# Point mutations in a minibinder against a Pseudomonas helicase

The target is a helicase from Pseudomonas.

Target sequence: MHQLPEPEEITKAKIRRLLTTGAIFPVMNNTRWAELINAMIDAPHMKPEFRLHSTLAPSDYCTEWDGEWHYHIHPVAEIEWIELRADSFDWLLSMLRKHNLPFSLEDGVPRVWGYTRPGMQPLWD

Starting binder sequence: MLSVKDLVLIALNYALNAKTDKEYQQGVDSVSMIQELIEIDEELLSSYVNQLKKSSGEVAKKILKEAIEAVESGEIKLTN

This is the structural model for those sequences.
């Protein structure tokens, strides 16, 4: 089982500030993140890829598509949302539903949310 | 500025007011995430969270009301 990367103390402090100002509200926990990440690591034949938006990045910024789930995934505490693609769309949706993950479809792309912001409620699948 | 107590109460009330099972789960998961991020070490809160993960319907609502009262009264001690 893959161990989740630990955030730095300065990163945790920034996230705590976002929480205490009411800027973000968590909708995932570490158990849910581990379920998602391990499911992707365990299915290399589906070639699952991610791109993500950090709560600490500018609002219009996200990473490029990346398949390195073991070494390139960011500490989950900073992930506002992660978008997914894989060789089988049906497998991807079934996996997200099996684990009851908080996801929406954004222009047909599955987006799993770690945090929401006031006034922005995803259309949950 | 929200205190730790405020954050936990917001998440518990989100779960209490949930219209769907998914929203309920989001509220319970949110308490767990706050516990991890803030590094809350409070046994009674952890006990309530574990009960909530195994509960649904009216049983879950009763547990939520008890947890909220325990936080509000200070039985669950949350320090900033």
């Amino acid at each position: 089982m893959h161990q989740l990367p630990e955030p730095e103390e300065i990163t945790k402090a920034k996230i705590r500030r976002l929480l205490t100002t009411g800027a973000i509200f968590p909708v995932m926990n570490n158990t849910r993140w581990a379920e998602l990440i391990n499911a992707m690591i365990d299915a290399p034949h589906m070639k699952p890829e991610f791109r993500l938006h950090s709560t600490l990045a500018p609002s219009d910024y996200c990473t490029e598509w990346d398949g390195e789930w073991h070494y390139h995934i960011h500490p989950v505490a900073e992930i506002e949302w992660i978008e997914l693609r894989a060789d089988s769309f049906d497998w991807l949706l079934s996996m997200l539903r099996k684990h009851n993950l908080p996801f929406s479809l954004e222009d047909g792309v599955p987006r799993v949310w770690g945090y929401t912001r006031p006034g922005m409620q995803p259309l949950w699948d | 500025m929200l205190s730790v107590k405020d954050l936990v109460l917001i998440a518990l009330n989100y779960a209490l007011n949930a219209k769907t099972d998914k929203e309920y789960q989001q509220g319970v998961d949110s308490v767990s995430m706050i516990q991890e991020l803030i590094e809350i070490d409070e046994e009674l809160l952890s006990s309530y969270v574990n009960q909530l993960k195994k509960s649904s319907g009216e049983v879950a609502k009763k547990i939520l009301k008890e947890a909220i009262e325990a936080v509000e009264s200070g039985e669950i001690k949350l320090t900033n």

All structures and effects described here are computed predictions, and none rests on a binding measurement.

## S30F

Binder S30, in helix 2, lies against target F25 and P26 and hydrogen-bonds to the P26 backbone. Replacing it with phenylalanine is predicted to be very harmful, and the starting design remains the parent. The mutant cannot be placed reliably on the target, probably because a site this close to the target backbone has no room for a ring.

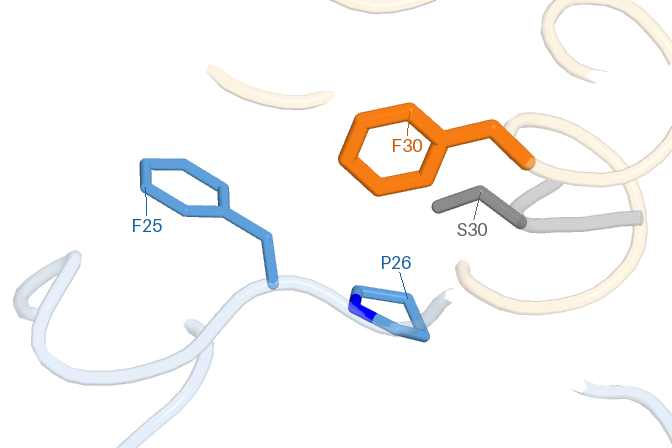
S30F with target F25 and P26, showing the old side chain in gray, the new one in orange and target residues in blue. These views use one predicted model apiece and draw its polar contacts as dashes; the description keeps to bonds found in a majority of the models.

## Y14R

This mutation puts arginine in place of a helix 1 tyrosine that contacts target F25. The mutant comes out ahead in the prediction and becomes the parent. R14 still touches F25, and binder I34 now joins it there. The long aliphatic stem may cover the ring adequately while the charged tip suits the surrounding water.

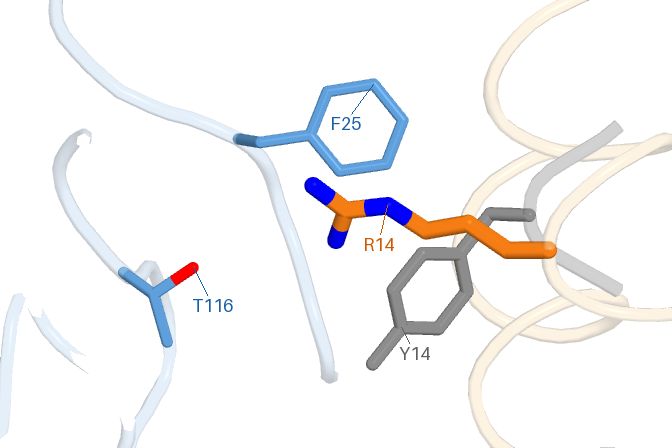
Y14R beside target F25 and T116.

## M33Q

Binder M33, in helix 2, contacts target P26, N29 and A77. Glutamine here is predicted to be harmless but brings no gain, so the parent stands. Q33 keeps P26 and N29, loses A77 and hydrogen-bonds to the backbone of target N30. A flexible side chain of similar size can apparently trade some nonpolar contact for a polar one.

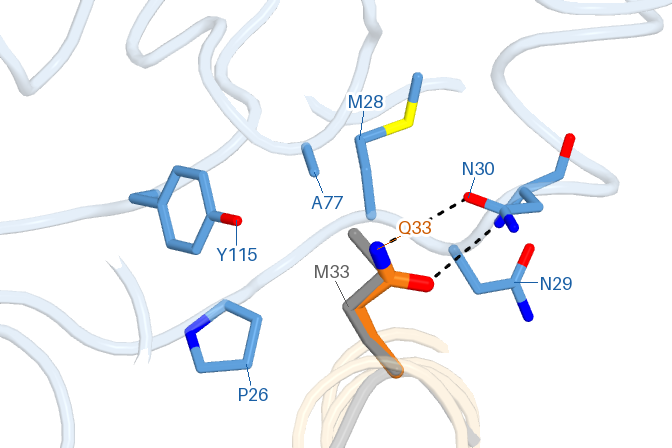
M33Q among target P26, M28, N29, N30, A77 and Y115.

## D29N

In helix 2, binder D29 forms a salt bridge with target R32 and a hydrogen bond with target N29. Its neutral counterpart, asparagine, comes out level in the prediction and is not kept. The amide gives up both interactions, but bonds to the backbone of target V27 and rests against target M28 and N29. These contacts, with a new hydrogen bond from binder D21 to target N100, may offset the loss.

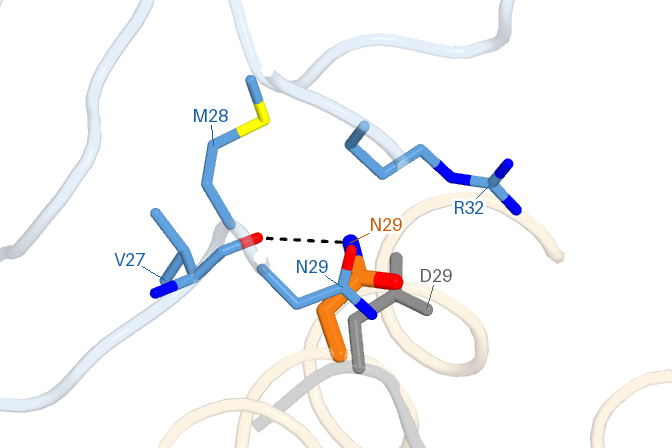
D29N with target V27, M28, N29 and R32.

## L37N

Asparagine replaces binder L37, a helix 2 residue that meets target I15, L19 and Y115 and hydrogen-bonds through its backbone to target R16. The mutant comes out far behind in the prediction and is dropped. No dependable bound arrangement emerges, which suggests that a short polar amide is a poor match for this largely hydrophobic patch.

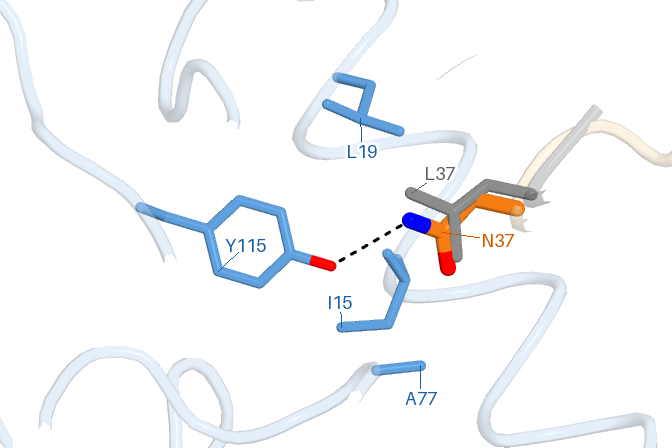
L37N with target I15, L19, A77 and Y115.

## K22D

Binder K22, in helix 2, touches target N100 and hydrogen-bonds to the backbone of target L101 and D125. Reversing its charge with aspartate is predicted to be harmful, so lysine stays. D22 only grazes N100 and makes neither bond. Aspartate is probably too short, and its carboxylate cannot donate hydrogen bonds to backbone carbonyls as the lysine amine can.

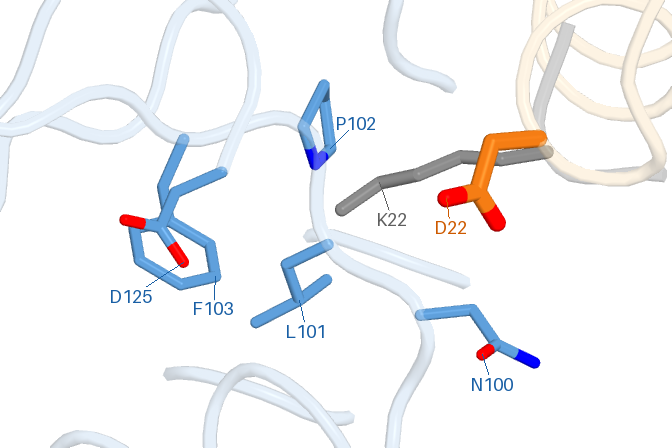
K22D near target N100, L101, P102, F103 and D125.

## I38F

At the end of helix 2, binder I38 contacts only target R16. Phenylalanine is predicted to be helpful, and the parent now carries both Y14R and I38F. The ring spans target R16, L19 and T20. Binder E36 gains a hydrogen bond to target N30, while binder L37 loses contact with target L19 and Y115, and binder M1 with target T21. A longer side chain without isoleucine's branch near the backbone may let this end of the helix settle more favorably.

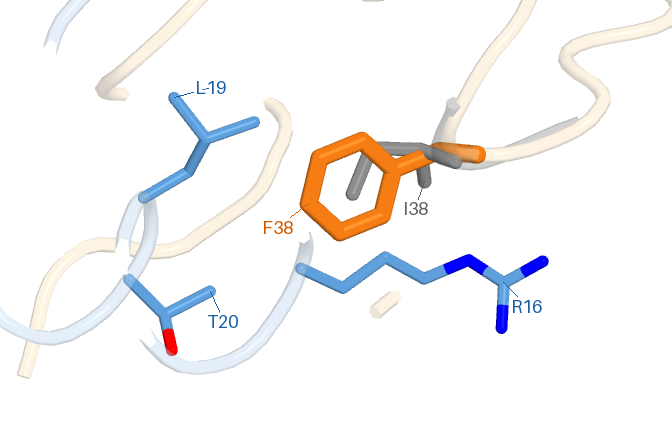
I38F against target R16, L19 and T20.

## A11Q

The methyl group of binder A11, in helix 1, sits against target F25. With glutamine in its place, the mutant comes out behind in the prediction and is set aside. Q11 only brushes target F25 and P26, and binder L7, I10 and R14 all lose F25, although R14 gains a bond to the P26 backbone. The larger side chain seems to push helix 1 off the ring.

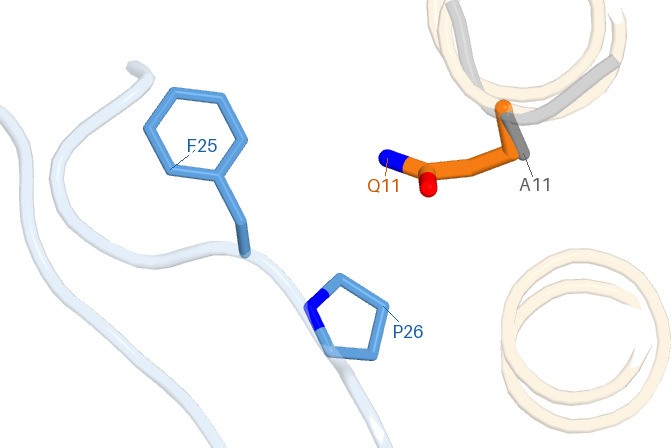
A11Q beside target F25 and P26.

## D29K

This mutant places lysine at binder position 29, where aspartate pairs with target R32 and hydrogen-bonds to target N29. The mutation is predicted to be strongly harmful and is not carried forward. K29 contacts target M28, N29 and R32 and bonds to the target N100 backbone, but binder Q25 loses its hydrogen bond to R32. Because neutral asparagine is tolerated, repulsion from R32 is a likelier cause than the missing salt bridge alone.

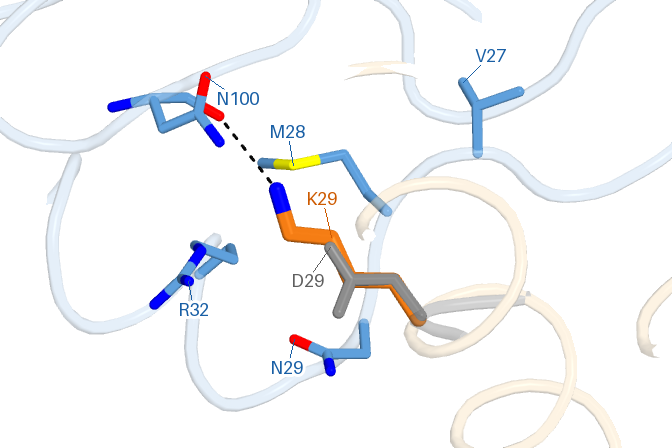
D29K among target V27, M28, N29, R32 and N100.

## M33Y

Tyrosine replaces binder M33, which lies against target P26, N29 and A77. In the prediction this mutant comes out behind, leaving the parent in place. Y33 retains all those partners and adds packing and a hydrogen bond with target Y115, so the contacts do not explain the result. A rigid, bulky ring may fit less easily than flexible methionine or glutamine.

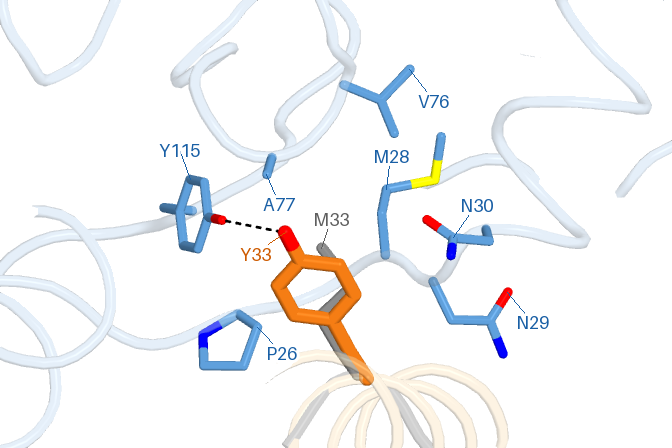
M33Y with nearby target residues, including P26, N29, A77 and Y115.

## Q25R

Binder Q25, in helix 2, lies against target R32 and N100 and hydrogen-bonds to both. Mutation to arginine is predicted to be harmless, and with no gain the parent is retained. R25 makes only glancing contact with either residue, implying that the glutamine's hydrogen bonds add little net benefit, perhaps because water can replace them.

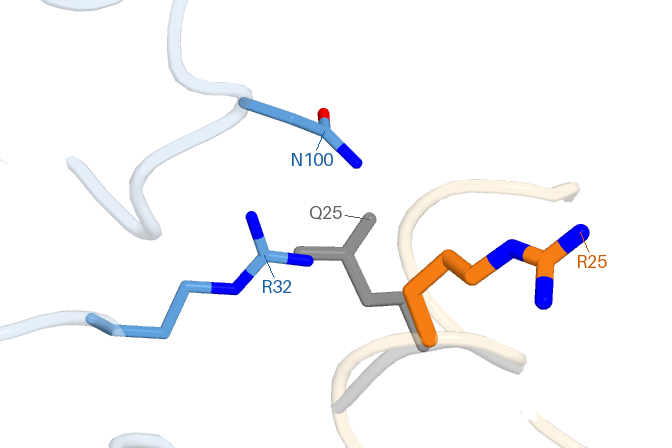
Q25R near target R32 and N100.

## I10R

Arginine is substituted for binder I10, a helix 1 neighbor of target F25. The mutant comes out about even with the parent in the prediction and is not adopted. R10 maintains the F25 contact, while binder I34 gains target P26 and binder E36 no longer packs against target N30. The arginine stem can probably supply the nonpolar surface this position needs.

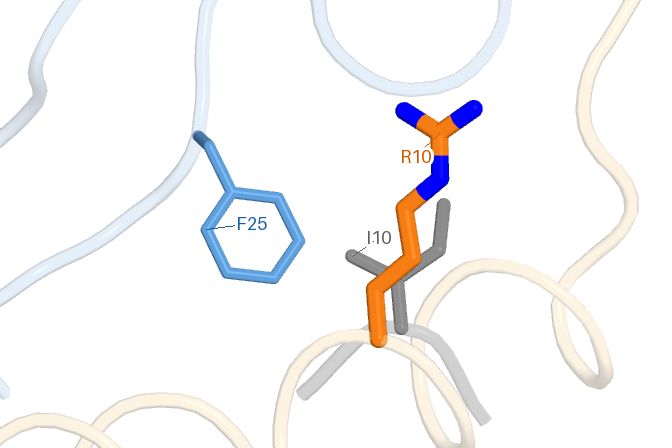
I10R beside target F25.

## I34W

Binder I34 touches target F25 from helix 2. Enlarging it to tryptophan is predicted to be severely harmful, and isoleucine stays. The mutant has no trustworthy placement on the target. As with S30F, a large ring probably crowds the space around F25 and keeps the helix from seating.

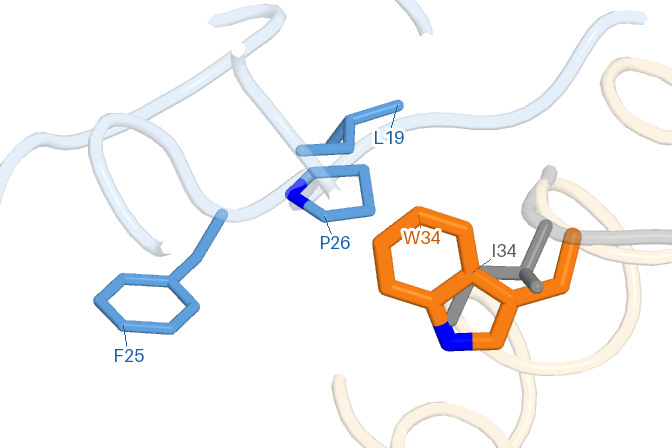
I34W with target L19, F25 and P26.

## M1L

Binder M1, in the N-terminal loop, rests on target T20. Leucine is predicted to be neutral here, and the parent is unchanged. L1 scarcely reaches T20, so this terminal side chain appears to contribute little.

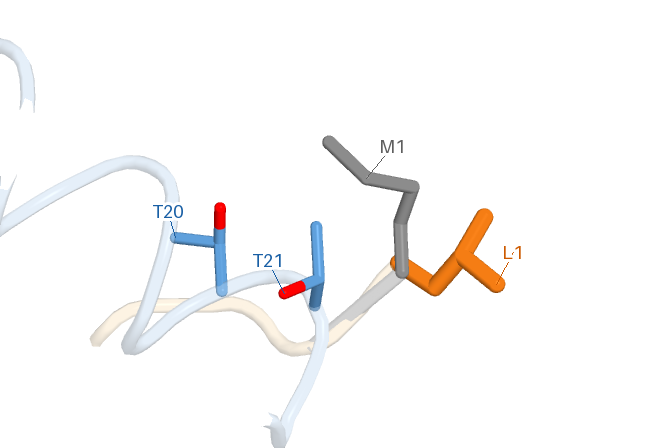
M1L near target T20 and T21.

## F38M

Methionine replaces binder F38, whose ring contacts target R16, L19 and T20. Mutant and parent come out level in the prediction, and phenylalanine is retained. M38 touches only R16, and binder E36 loses target N30, but binder L37 recovers target L19 and Y115. Binder positions 37 and 38 seem to share this surface, one covering some of what the other leaves open.

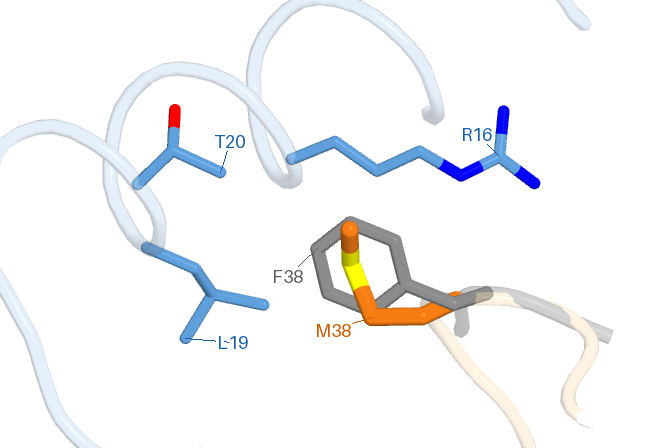
F38M against target R16, L19 and T20.

## E36D

Binder E36, in helix 2, hydrogen-bonds to both the side chain and the backbone of target N30. Shortening it to aspartate is predicted to be harmless, though it does not displace the parent. D36 keeps the side-chain bond, loses the backbone bond and forms a salt bridge with target K12. The exchange plausibly balances out.

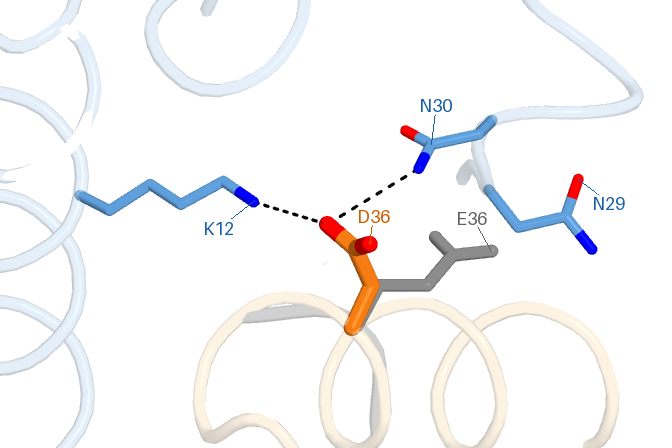
E36D with target K12, N29 and N30.

## S30M

This mutation installs methionine at binder S30, which contacts target F25 and P26 and bonds to the P26 backbone. The mutant comes out behind in the prediction, so serine remains. M30 touches both residues but lacks the hydrogen bond, and binder L7 and A11 lose F25. Together with S30F, this suggests a tight site, although the effects of added bulk and the lost hydroxyl cannot be separated.

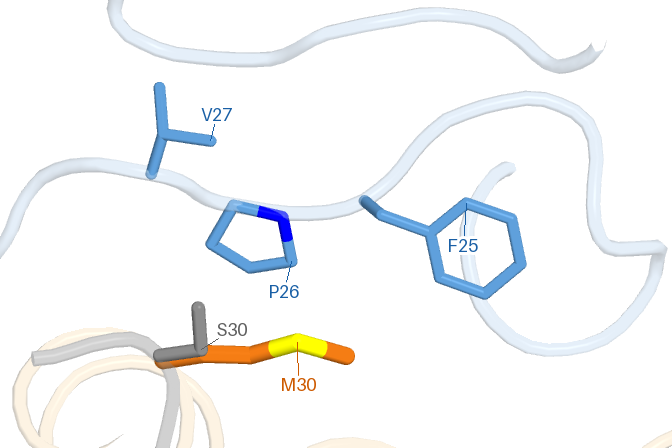
S30M beside target F25, P26 and V27.

## R14K

Lysine takes the place of binder R14, which lies on target F25. The mutation is predicted to be neither helpful nor harmful, and arginine is kept. K14 preserves the contact, consistent with a position that suits a long, flexible, positively charged side chain without requiring arginine itself.

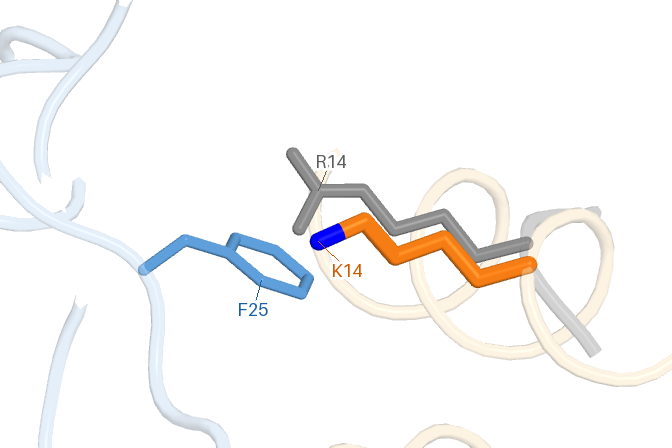
R14K beside target F25.

## L37I

In the current parent, binder L37 touches target I15 and hydrogen-bonds through its backbone to target R16. The isoleucine mutant comes out level in the prediction and is not taken forward. I37 keeps both interactions and also packs against target R16, L19 and A77, while binder M33 loses A77 and binder E36 loses a hydrogen bond to target N30. Set beside L37N, this suggests that hydrophobic character matters more than exact shape.

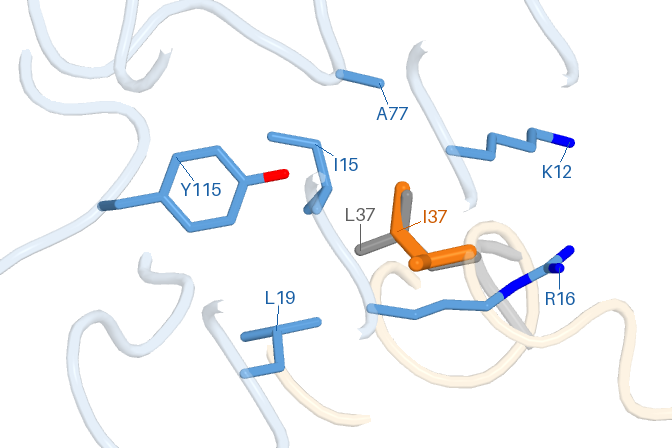
L37I among target K12, I15, R16, L19, A77 and Y115.

## Y14R with I38F

The best design overall carries Y14R and I38F. It comes out far ahead of the starting design in the prediction, and its interface is modelled with confidence.

Final binder sequence: MLSVKDLVLIALNRALNAKTDKEYQQGVDSVSMIQELFEIDEELLSSYVNQLKKSSGEVAKKILKEAIEAVESGEIKLTN

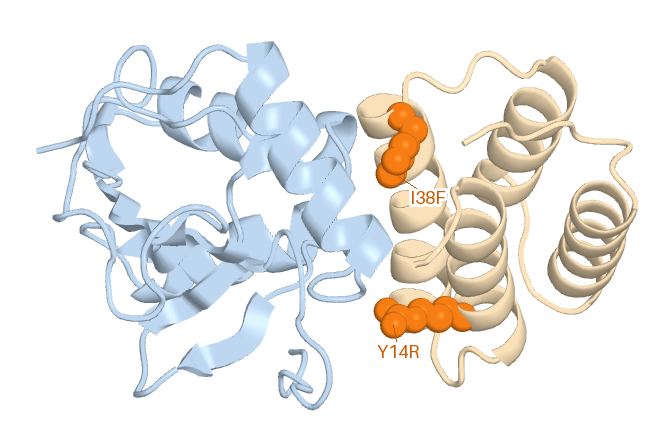
The final complex, with the target in pale blue, the binder in pale orange and the Y14R and I38F side chains as orange spheres.

## What the target asks of a binder

The predictions favor a close fit around target F25 and P26, with small residues at binder positions 11 and 30 and a moderate aliphatic one at 34, here alanine, serine and isoleucine. Every enlargement tried at these positions is predicted to be harmful, the aromatic ones especially. Binder positions 10 and 14 also touch F25 but accept long, positively charged side chains, and at 14 arginine is favored over tyrosine, with lysine about as good.

Along the target helix bearing I15, R16, L19 and T20, the predictions favor hydrophobic partners: leucine or isoleucine at binder position 37, and phenylalanine or methionine at 38. At the polar part of the interface, they favor lysine at binder position 22, reaching the target backbone, and aspartate or asparagine at binder position 29, near target R32. Binder position 33 does best with flexible methionine or glutamine, while positions 1, 25 and 36 tolerate the substitutions tried.

The binder changes that the predictions argue against are added bulk at 11, 30 and 34, tyrosine at 33, a short polar residue at 37, and charge reversal at 22 or 29. Extra contacts alone are a poor guide, as M33Y and D29K show, and suitable size and charge appear to matter more for predicted binding.